# Reshaping a minibinder for an anti-sigma factor antagonist

The starting design is an 84-residue helical minibinder that rests three of its helices against an anti-sigma factor antagonist from Thermomonosporaceae. All structures here are computer models, and the outcomes are predicted from them rather than measured.

Target sequence: MRQLTLTTRGRDGCAVISLRGELDIASADDLRRHLHAARRTHGDHLVLDLDDLEFMDSHGLSVIIGCHKAVTAGAGSLALTGARPIVRRTLQITGLDRRLSLYDTVEEATASTARTARTAPAPAPPAGEAATRPEATPA

Starting binder: MSKIISDKAAEKLLKKFEKLFGKKRAKKLEKVIKKFRKRLEKGEISDDYLKYGILFFAAQILIEHGREEDYDEFKKFVEDFIND

Predicted starting complex, target first:
């Protein structure tokens, strides 16, 4: 009974999802639900960190592909990073490493996404209008 | 709408796979094809991802058996049947 463990953290405008354990028919729906929740919290720029993923079959792949389709339809992105040798080589020889944007590290994937997100340079000085009156009177 | 692999093409692919890797793995591939067909019919994946489901399954087996060199030939075989 290998379990799939999923954690999400925000970084540089991305949701970084770490996958640990086995991604197969028994755990694929857990990943699907987790990705859906991550998109609500962090937006549609996703990085899947596969460093600790011990196994992935075609059922797990179908979830990743569906998510990739969903986010890229809107201007989001999905990237993969890491992967154990068997999973990495399988992605490489099938060409899925290119279709799903496989990077070596999370840092590389998030830096690429952050550069794209910065095409709209809206500095966020929310209250920082330096207004003499404090608008921070939240009621 | 009928961009899915035909039943006849699937049968030929499964017989070839059985000769290469045995009945047990061919039955597993048949289940993969059925699952991907179902997702295609629901619009959850694009048509060409049926091919990638088959190729991913086969590539894992070829790598496990030290036969990675055989992948390109198998890929051409799969593509010929899917394009039928």
């Amino acid at each position: 009974m290998r379990q799939l463990t999923l954690t999400t953290r925000g970084r540089d405008g991305c949701a970084v999802i770490s996958l640990r354990g086995e991604l197969d028919i028994a755990s694929a729906d857990d990943l699907r639900r987790h990705l859906h929740a991550a998109r609500r919290t962090h937006g549609d720029h996703l990085v899947l960190d596969l460093d600790d993923l011990e196994f992935m079959d075609s059922h797990g792949l179908s979830v990743i592909i569906g998510c990739h389709k969903a986010v890229t339809a809107g201007a989001g992105s999905l990237a993969l990073t890491g992967a154990r040798p068997i999973v990495r080589r399988t992605l490489q020889i099938t060409g899925l490493d290119r279709r799903l944007s496989l990077y070596d590290t999370v840092e590389e994937a998030t830096a690429s996404t952050a550069r794209t997100a910065r095409t709209a340079p809206a500095p966020a000085p929310p209250a920082g209008e330096a207004a003499t009156r404090p608008e921070a009177t939240p009621a | 709408m009928s961009k899915i692999i035909s039943d006849k093409a699937a049968e030929k692919l499964l017989k070839k796979f059985e000769k290469l890797f045995g009945k047990k793995r061919a039955k597993k591939l048949e289940k993969v094809i059925k699952k991907f067909r179902k997702r295609l019919e629901k619009g959850e994946i694009s048509d060409d991802y049926l091919k990638y489901g088959i190729l991913f399954f086969a590539a894992q087996i070829l790598i496990e058996h030290g036969r990675e060199e055989d992948y390109d030939e198998f890929k051409k075989f799969v593509e010929d049947f899917i394009n039928d």

The binder's helix 2 lies along the target's Ser58, His59 and Ser62. Helix 3 crosses a largely hydrophobic surface that includes the target's Met56, Leu61, Ile65, Leu91 and Leu96, and helix 4 meets its Ile93 and Thr94. At the edges, the binder's Asp48 and Glu68 form salt bridges with the target's Arg99 and Arg89, respectively.

Each variant changes the binder and is compared with the reference, the best design up to that point.

## Helix 4 and the patch around the target's Ser58

What does Tyr71→Phe do in helix 4?

The modelled interface improves, and this variant becomes the reference. Both rings pack against the target's Ile93 and Thr94, so the contacts alone do not explain the gain. Possibly this spot suits a ring with no polar hydroxyl to accommodate.

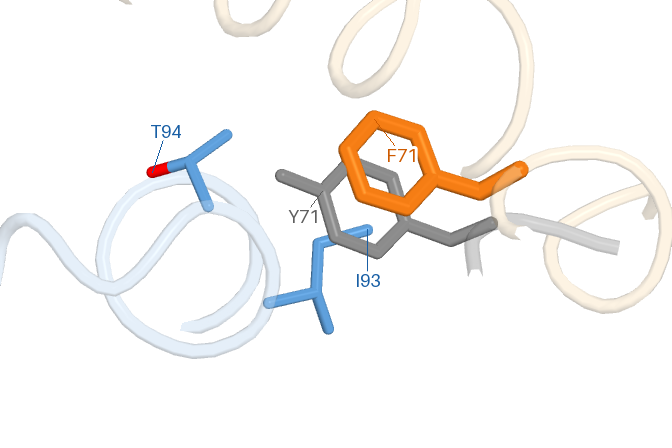
Tyr71→Phe beside the target's Ile93 and Thr94, with the old side chain gray, the new one orange and target residues blue. In every panel, a dashed line is a polar contact in that particular model; the discussion ignores those that don't recur across predictions.

How does Phe36→Met + Phe57→Thr fare?

The pair ranks worse and is set aside. In helix 2, Phe36 rests on the target's Ser58 and Ser62, whereas methionine finds no lasting contact. Binder position 57, in helix 3, only grazes Ser58 with either side chain. The binder's Tyr49 gains contacts, but the hydrogen bond from its Gly53 backbone to Ser58 disappears. This variant cannot separate the two changes.

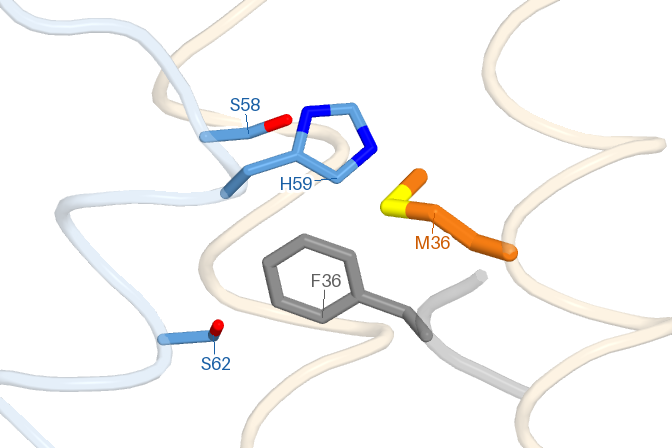
Phe36→Met near the target's Ser58, His59 and Ser62.

What happens with Phe36→Ala?

Predicted binding is much weaker, and the binder can no longer be placed with confidence. A methyl group probably falls well short of the target's Ser58 and Ser62, which the ring covers.

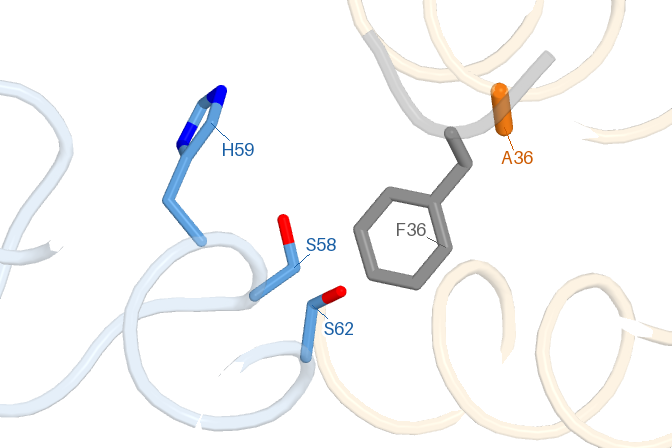
Phe36→Ala with the target's Ser58, His59 and Ser62.

And Gly53→Thr, in helix 3?

The variant ranks far worse, with no reliable binding position. Gly53 comes close enough to hydrogen-bond to the target's Ser58 through its backbone. A branched side chain plausibly crowds an approach that glycine leaves open.

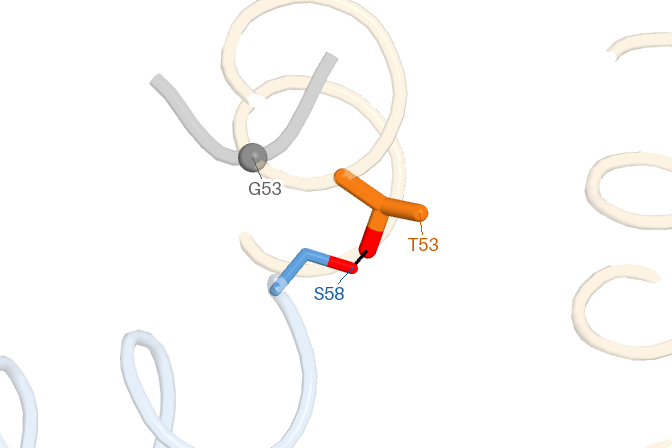
Gly53→Thr next to the target's Ser58.

## The binder's aromatic positions

How does the interface respond to Tyr52→Trp?

It deteriorates sharply in the model. Tyr52, in helix 3, packs on the target's Leu96 and Arg99 and hydrogen-bonds to that arginine. Tryptophan keeps the packing and reaches Ile65 and Thr94 too, but the hydrogen bond goes, as does the one from the binder's Gly53 to the target's Ser58. The wider ring may unseat the helix, so touching more of the target need not help.

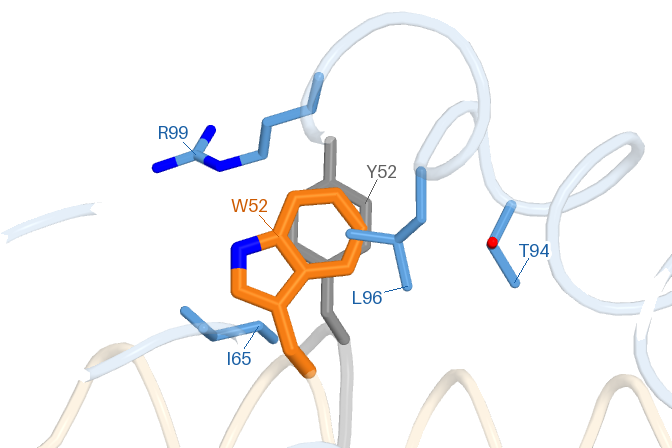
Tyr52→Trp among the target's Ile65, Thr94, Leu96 and Arg99.

What comes of Phe71→Lys?

This change is predicted to be very damaging, and it leaves the binder's placement uncertain. A flexible, charged chain is probably a poor substitute for a flat, nonpolar face against the target's Ile93 and Thr94.

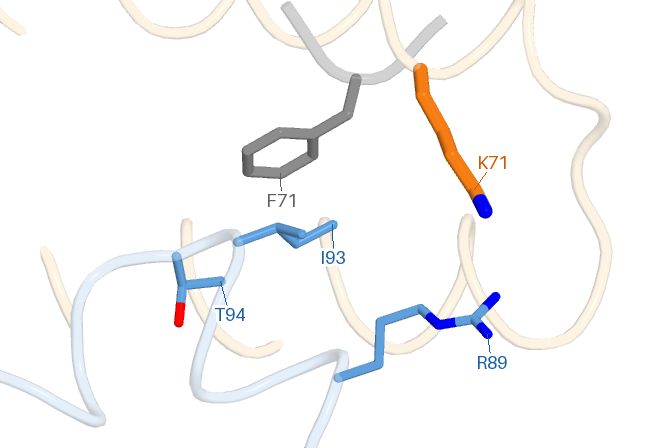
Phe71→Lys, laid onto the reference's pose, with the target's Arg89, Ile93 and Thr94.

What does Phe36→Met do on its own?

The variant is predicted to bind far worse. Methionine merely brushes the target's Ser58 and loses the ring's contact with Ser62, while the binder's Gly53 again gives up its hydrogen bond. This change is therefore harmful without Phe57→Thr, although the contacts leave unclear why the pair suffers less. Hydrophobic character alone seems insufficient here.

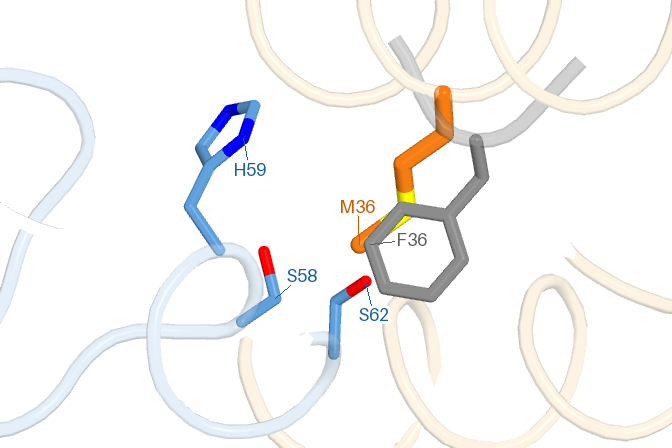
Phe36→Met beside the target's Ser58, His59 and Ser62.

Where does Phe56→Ile lead?

It leads to much weaker predicted binding. Phe56 sits in helix 3 against the target's Met56, Asp57, Leu61, Thr90 and Leu91. Isoleucine keeps only Leu61 of these, touching Ser58 and Leu96 instead, and the whole binder shifts. Its Asp48 swaps the target's Arg99 for Lys69, and its Tyr52 leaves Arg99 as well. The smaller, branched side chain apparently cannot fill the space that holds the binder in register.

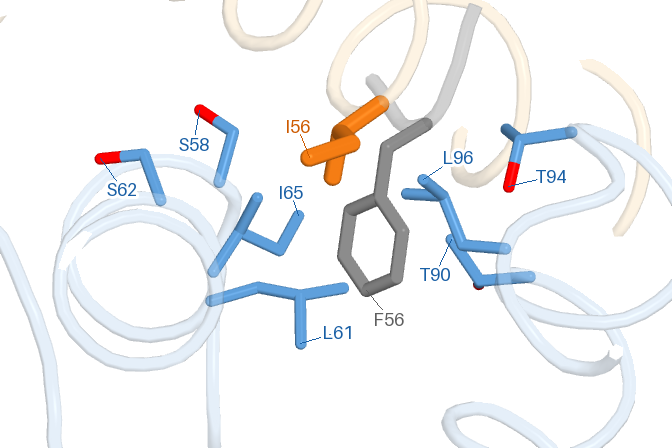
Phe56→Ile with nearby target residues, including Ser58, Leu61, Thr90 and Leu96.

What is the effect of Phe36→Gln?

The design ranks far worse, and no dependable arrangement of the complex emerges. An amide could in principle hydrogen-bond to the target's Ser58 and Ser62. Taken with alanine and methionine, however, the result suggests that this polar patch is better served by a broad, rigid ring.

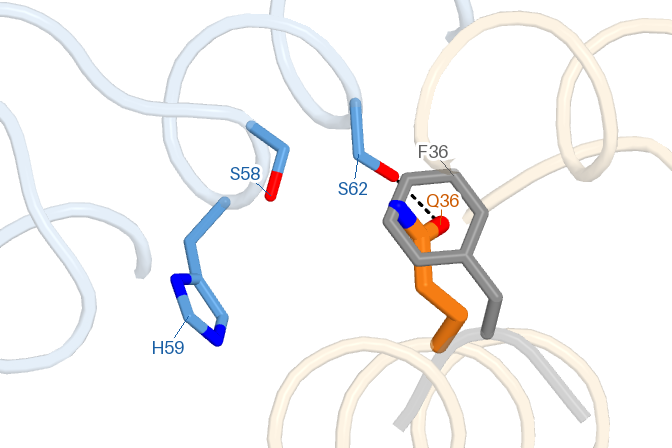
Phe36→Gln near the target's Ser58, His59 and Ser62.

How does Tyr52→Asp compare with the reference?

The modelled interface deteriorates greatly. Aspartate forms a salt bridge with the target's Arg99, but the binder's Asp48 loses its own bridge to that residue. The ring's packing on the target's Leu96 is gone, along with the Gly53 hydrogen bond. The new charge seems only to replace an existing pairing, at the cost of hydrophobic contact.

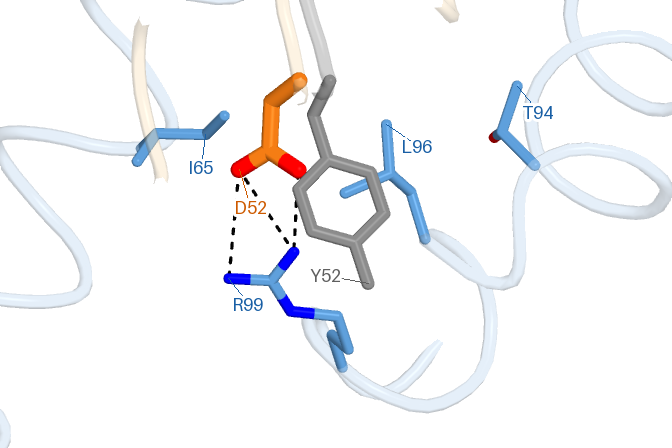
Tyr52→Asp with the target's Ile65, Thr94, Leu96 and Arg99.

## Around the target's Ile86 to Thr94

What difference does Gln60→Tyr make?

The change is predicted to be tolerated, ranking about level with the reference, which keeps its glutamine. Gln60, in helix 3, hydrogen-bonds to the backbone of the target's Met56. Tyrosine instead packs on the target's Phe55, Ile86 and Thr90, and the binder's Ile63 also reaches Ile86. The added packing may roughly offset the lost bond.

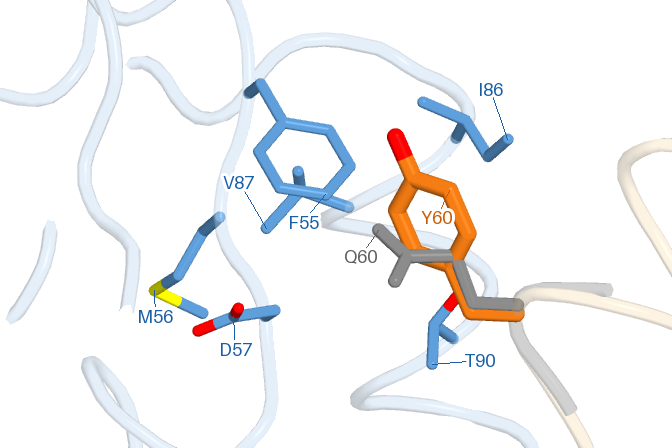
Gln60→Tyr among the target's Phe55, Met56, Ile86 and Thr90.

What about Phe71→Trp?

Predicted binding is far weaker, and the model settles on no trustworthy placement. Tryptophan is aromatic like phenylalanine and tyrosine, but its double ring may be too bulky for the space beside the target's Ile93 and Thr94.

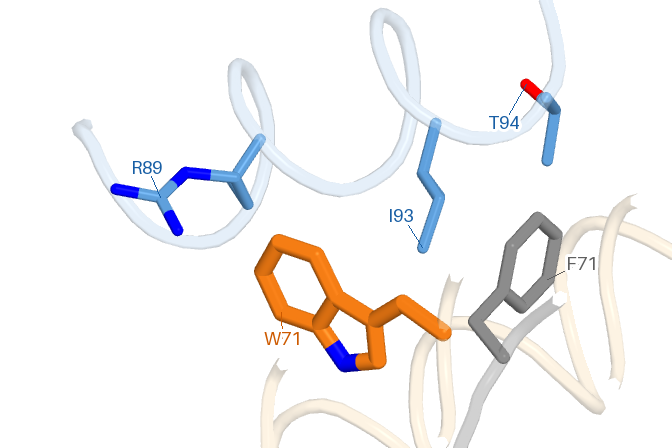
Phe71→Trp beside the target's Arg89, Ile93 and Thr94.

How does Ile63→Arg play out?

It ranks much worse. Ile63, in helix 3, packs on the target's Arg89, Thr90 and Ile93, and arginine abandons these for Ile86. Helix 4 loses contacts too, with Glu68 leaving the target's Ile93 and Phe71 leaving Thr94. A long, positive side chain is probably ill suited to a snug spot beside the target's own arginine.

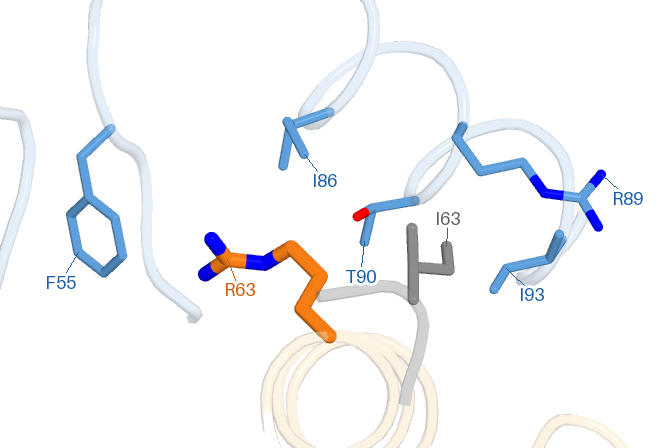
Ile63→Arg with the target's Ile86, Arg89, Thr90 and Ile93.

What follows from Ser46→Leu + Phe71→His?

Together they are predicted to be very damaging, and the binder's position becomes doubtful. Ser46, in a binder loop, hardly meets the target's Lys69, while Phe71 rests on Ile93 and Thr94. A smaller, more polar ring at 71 could account for the loss, but neither change is tested alone.

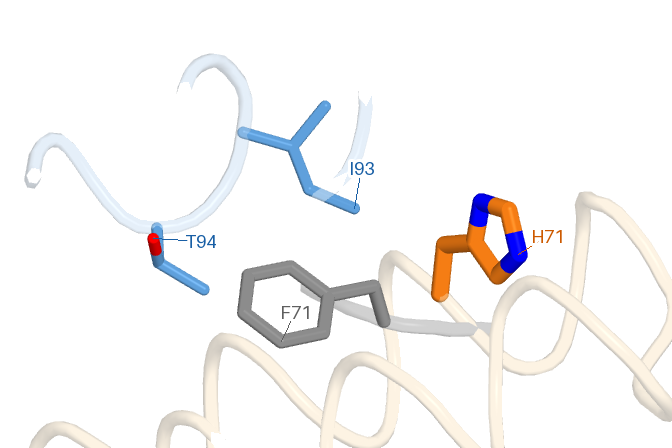
Phe71→His, laid onto the reference's pose, with the target's Ile93 and Thr94.

## Helix 3 against the target's Met56 to Ile65

What does Tyr49→Gln bring?

The change is predicted to be advantageous, and the variant becomes the reference. Tyr49 packs on the target's Ile65 and Leu96. Glutamine lets go of Leu96 but stays on Ile65, and it hydrogen-bonds to both the side chain and backbone of Ser62. The binder's Phe36 also gains contact with the target's His59, though its Glu68 slips off Ile93. Glutamine likely suits this boundary between polar and nonpolar surface because it can engage both.

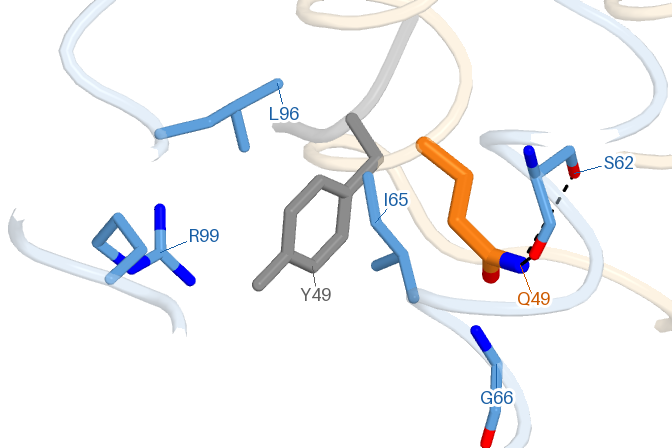
Tyr49→Gln among the target's Ser62, Ile65 and Leu96.

How does Phe56→Trp + Leu62→Met turn out?

The variant is predicted to bind better, and both changes are kept. Tryptophan retains phenylalanine's contacts, extends to the target's Val87 and Leu96, and hydrogen-bonds to the backbone of Met56. Binder position 62 has no consistent target contact as leucine or methionine. The binder's Arg39 also no longer lies close to the like-charged Arg32 of the target. Fuller packing by tryptophan is a plausible cause, but the gain belongs to the pair.

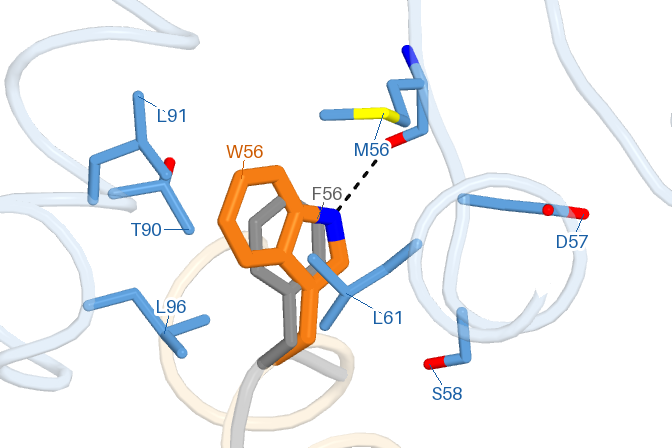
Phe56→Trp surrounded by the target's Met56, Asp57, Leu61, Thr90, Leu91 and Leu96.

## What this target wants

The best design overall carries Tyr49→Gln + Phe56→Trp + Leu62→Met + Tyr71→Phe. It ranks far better than the starting design, and its interface is predicted with confidence.

Final binder: MSKIISDKAAEKLLKKFEKLFGKKRAKKLEKVIKKFRKRLEKGEISDDQLKYGILWFAAQIMIEHGREEDFDEFKKFVEDFIND

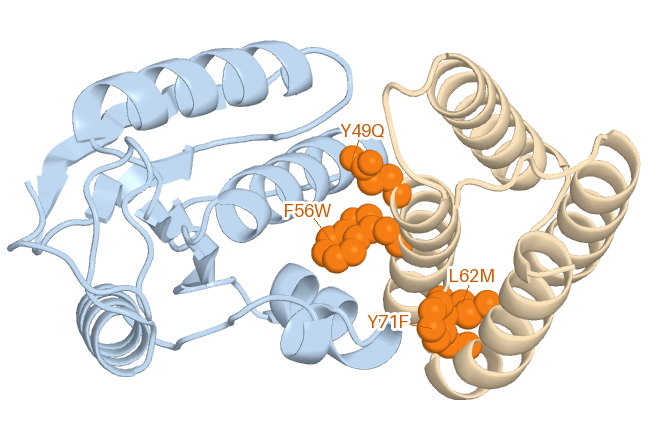
The whole final complex, with the target pale blue, the binder pale orange and side chains that differ from the start as orange spheres.

The predictions favor a large aromatic at binder position 56, filling the space around the target's Met56, Leu61 and Leu91. The best design has tryptophan there, introduced alongside Met62. They also favor phenylalanine at 36 over the target's Ser58 and Ser62, tyrosine at 52 against Leu96, and phenylalanine at 71 on Ile93 and Thr94.

Among the other binder positions, the models prefer glycine at 53 for a close backbone approach to the target's Ser58, glutamine at 49 to hydrogen-bond with Ser62, and compact, nonpolar isoleucine at 63. Position 60 accepts glutamine or tyrosine. The salt bridges from the binder's Asp48 and Glu68 persist in the best design, though neither residue is varied.

The changes to avoid, on these predictions, are removing the ring at 36 or 56, adding bulk at 53, enlarging the ring at 52 or 71, and placing a charge at 52, 63 or 71.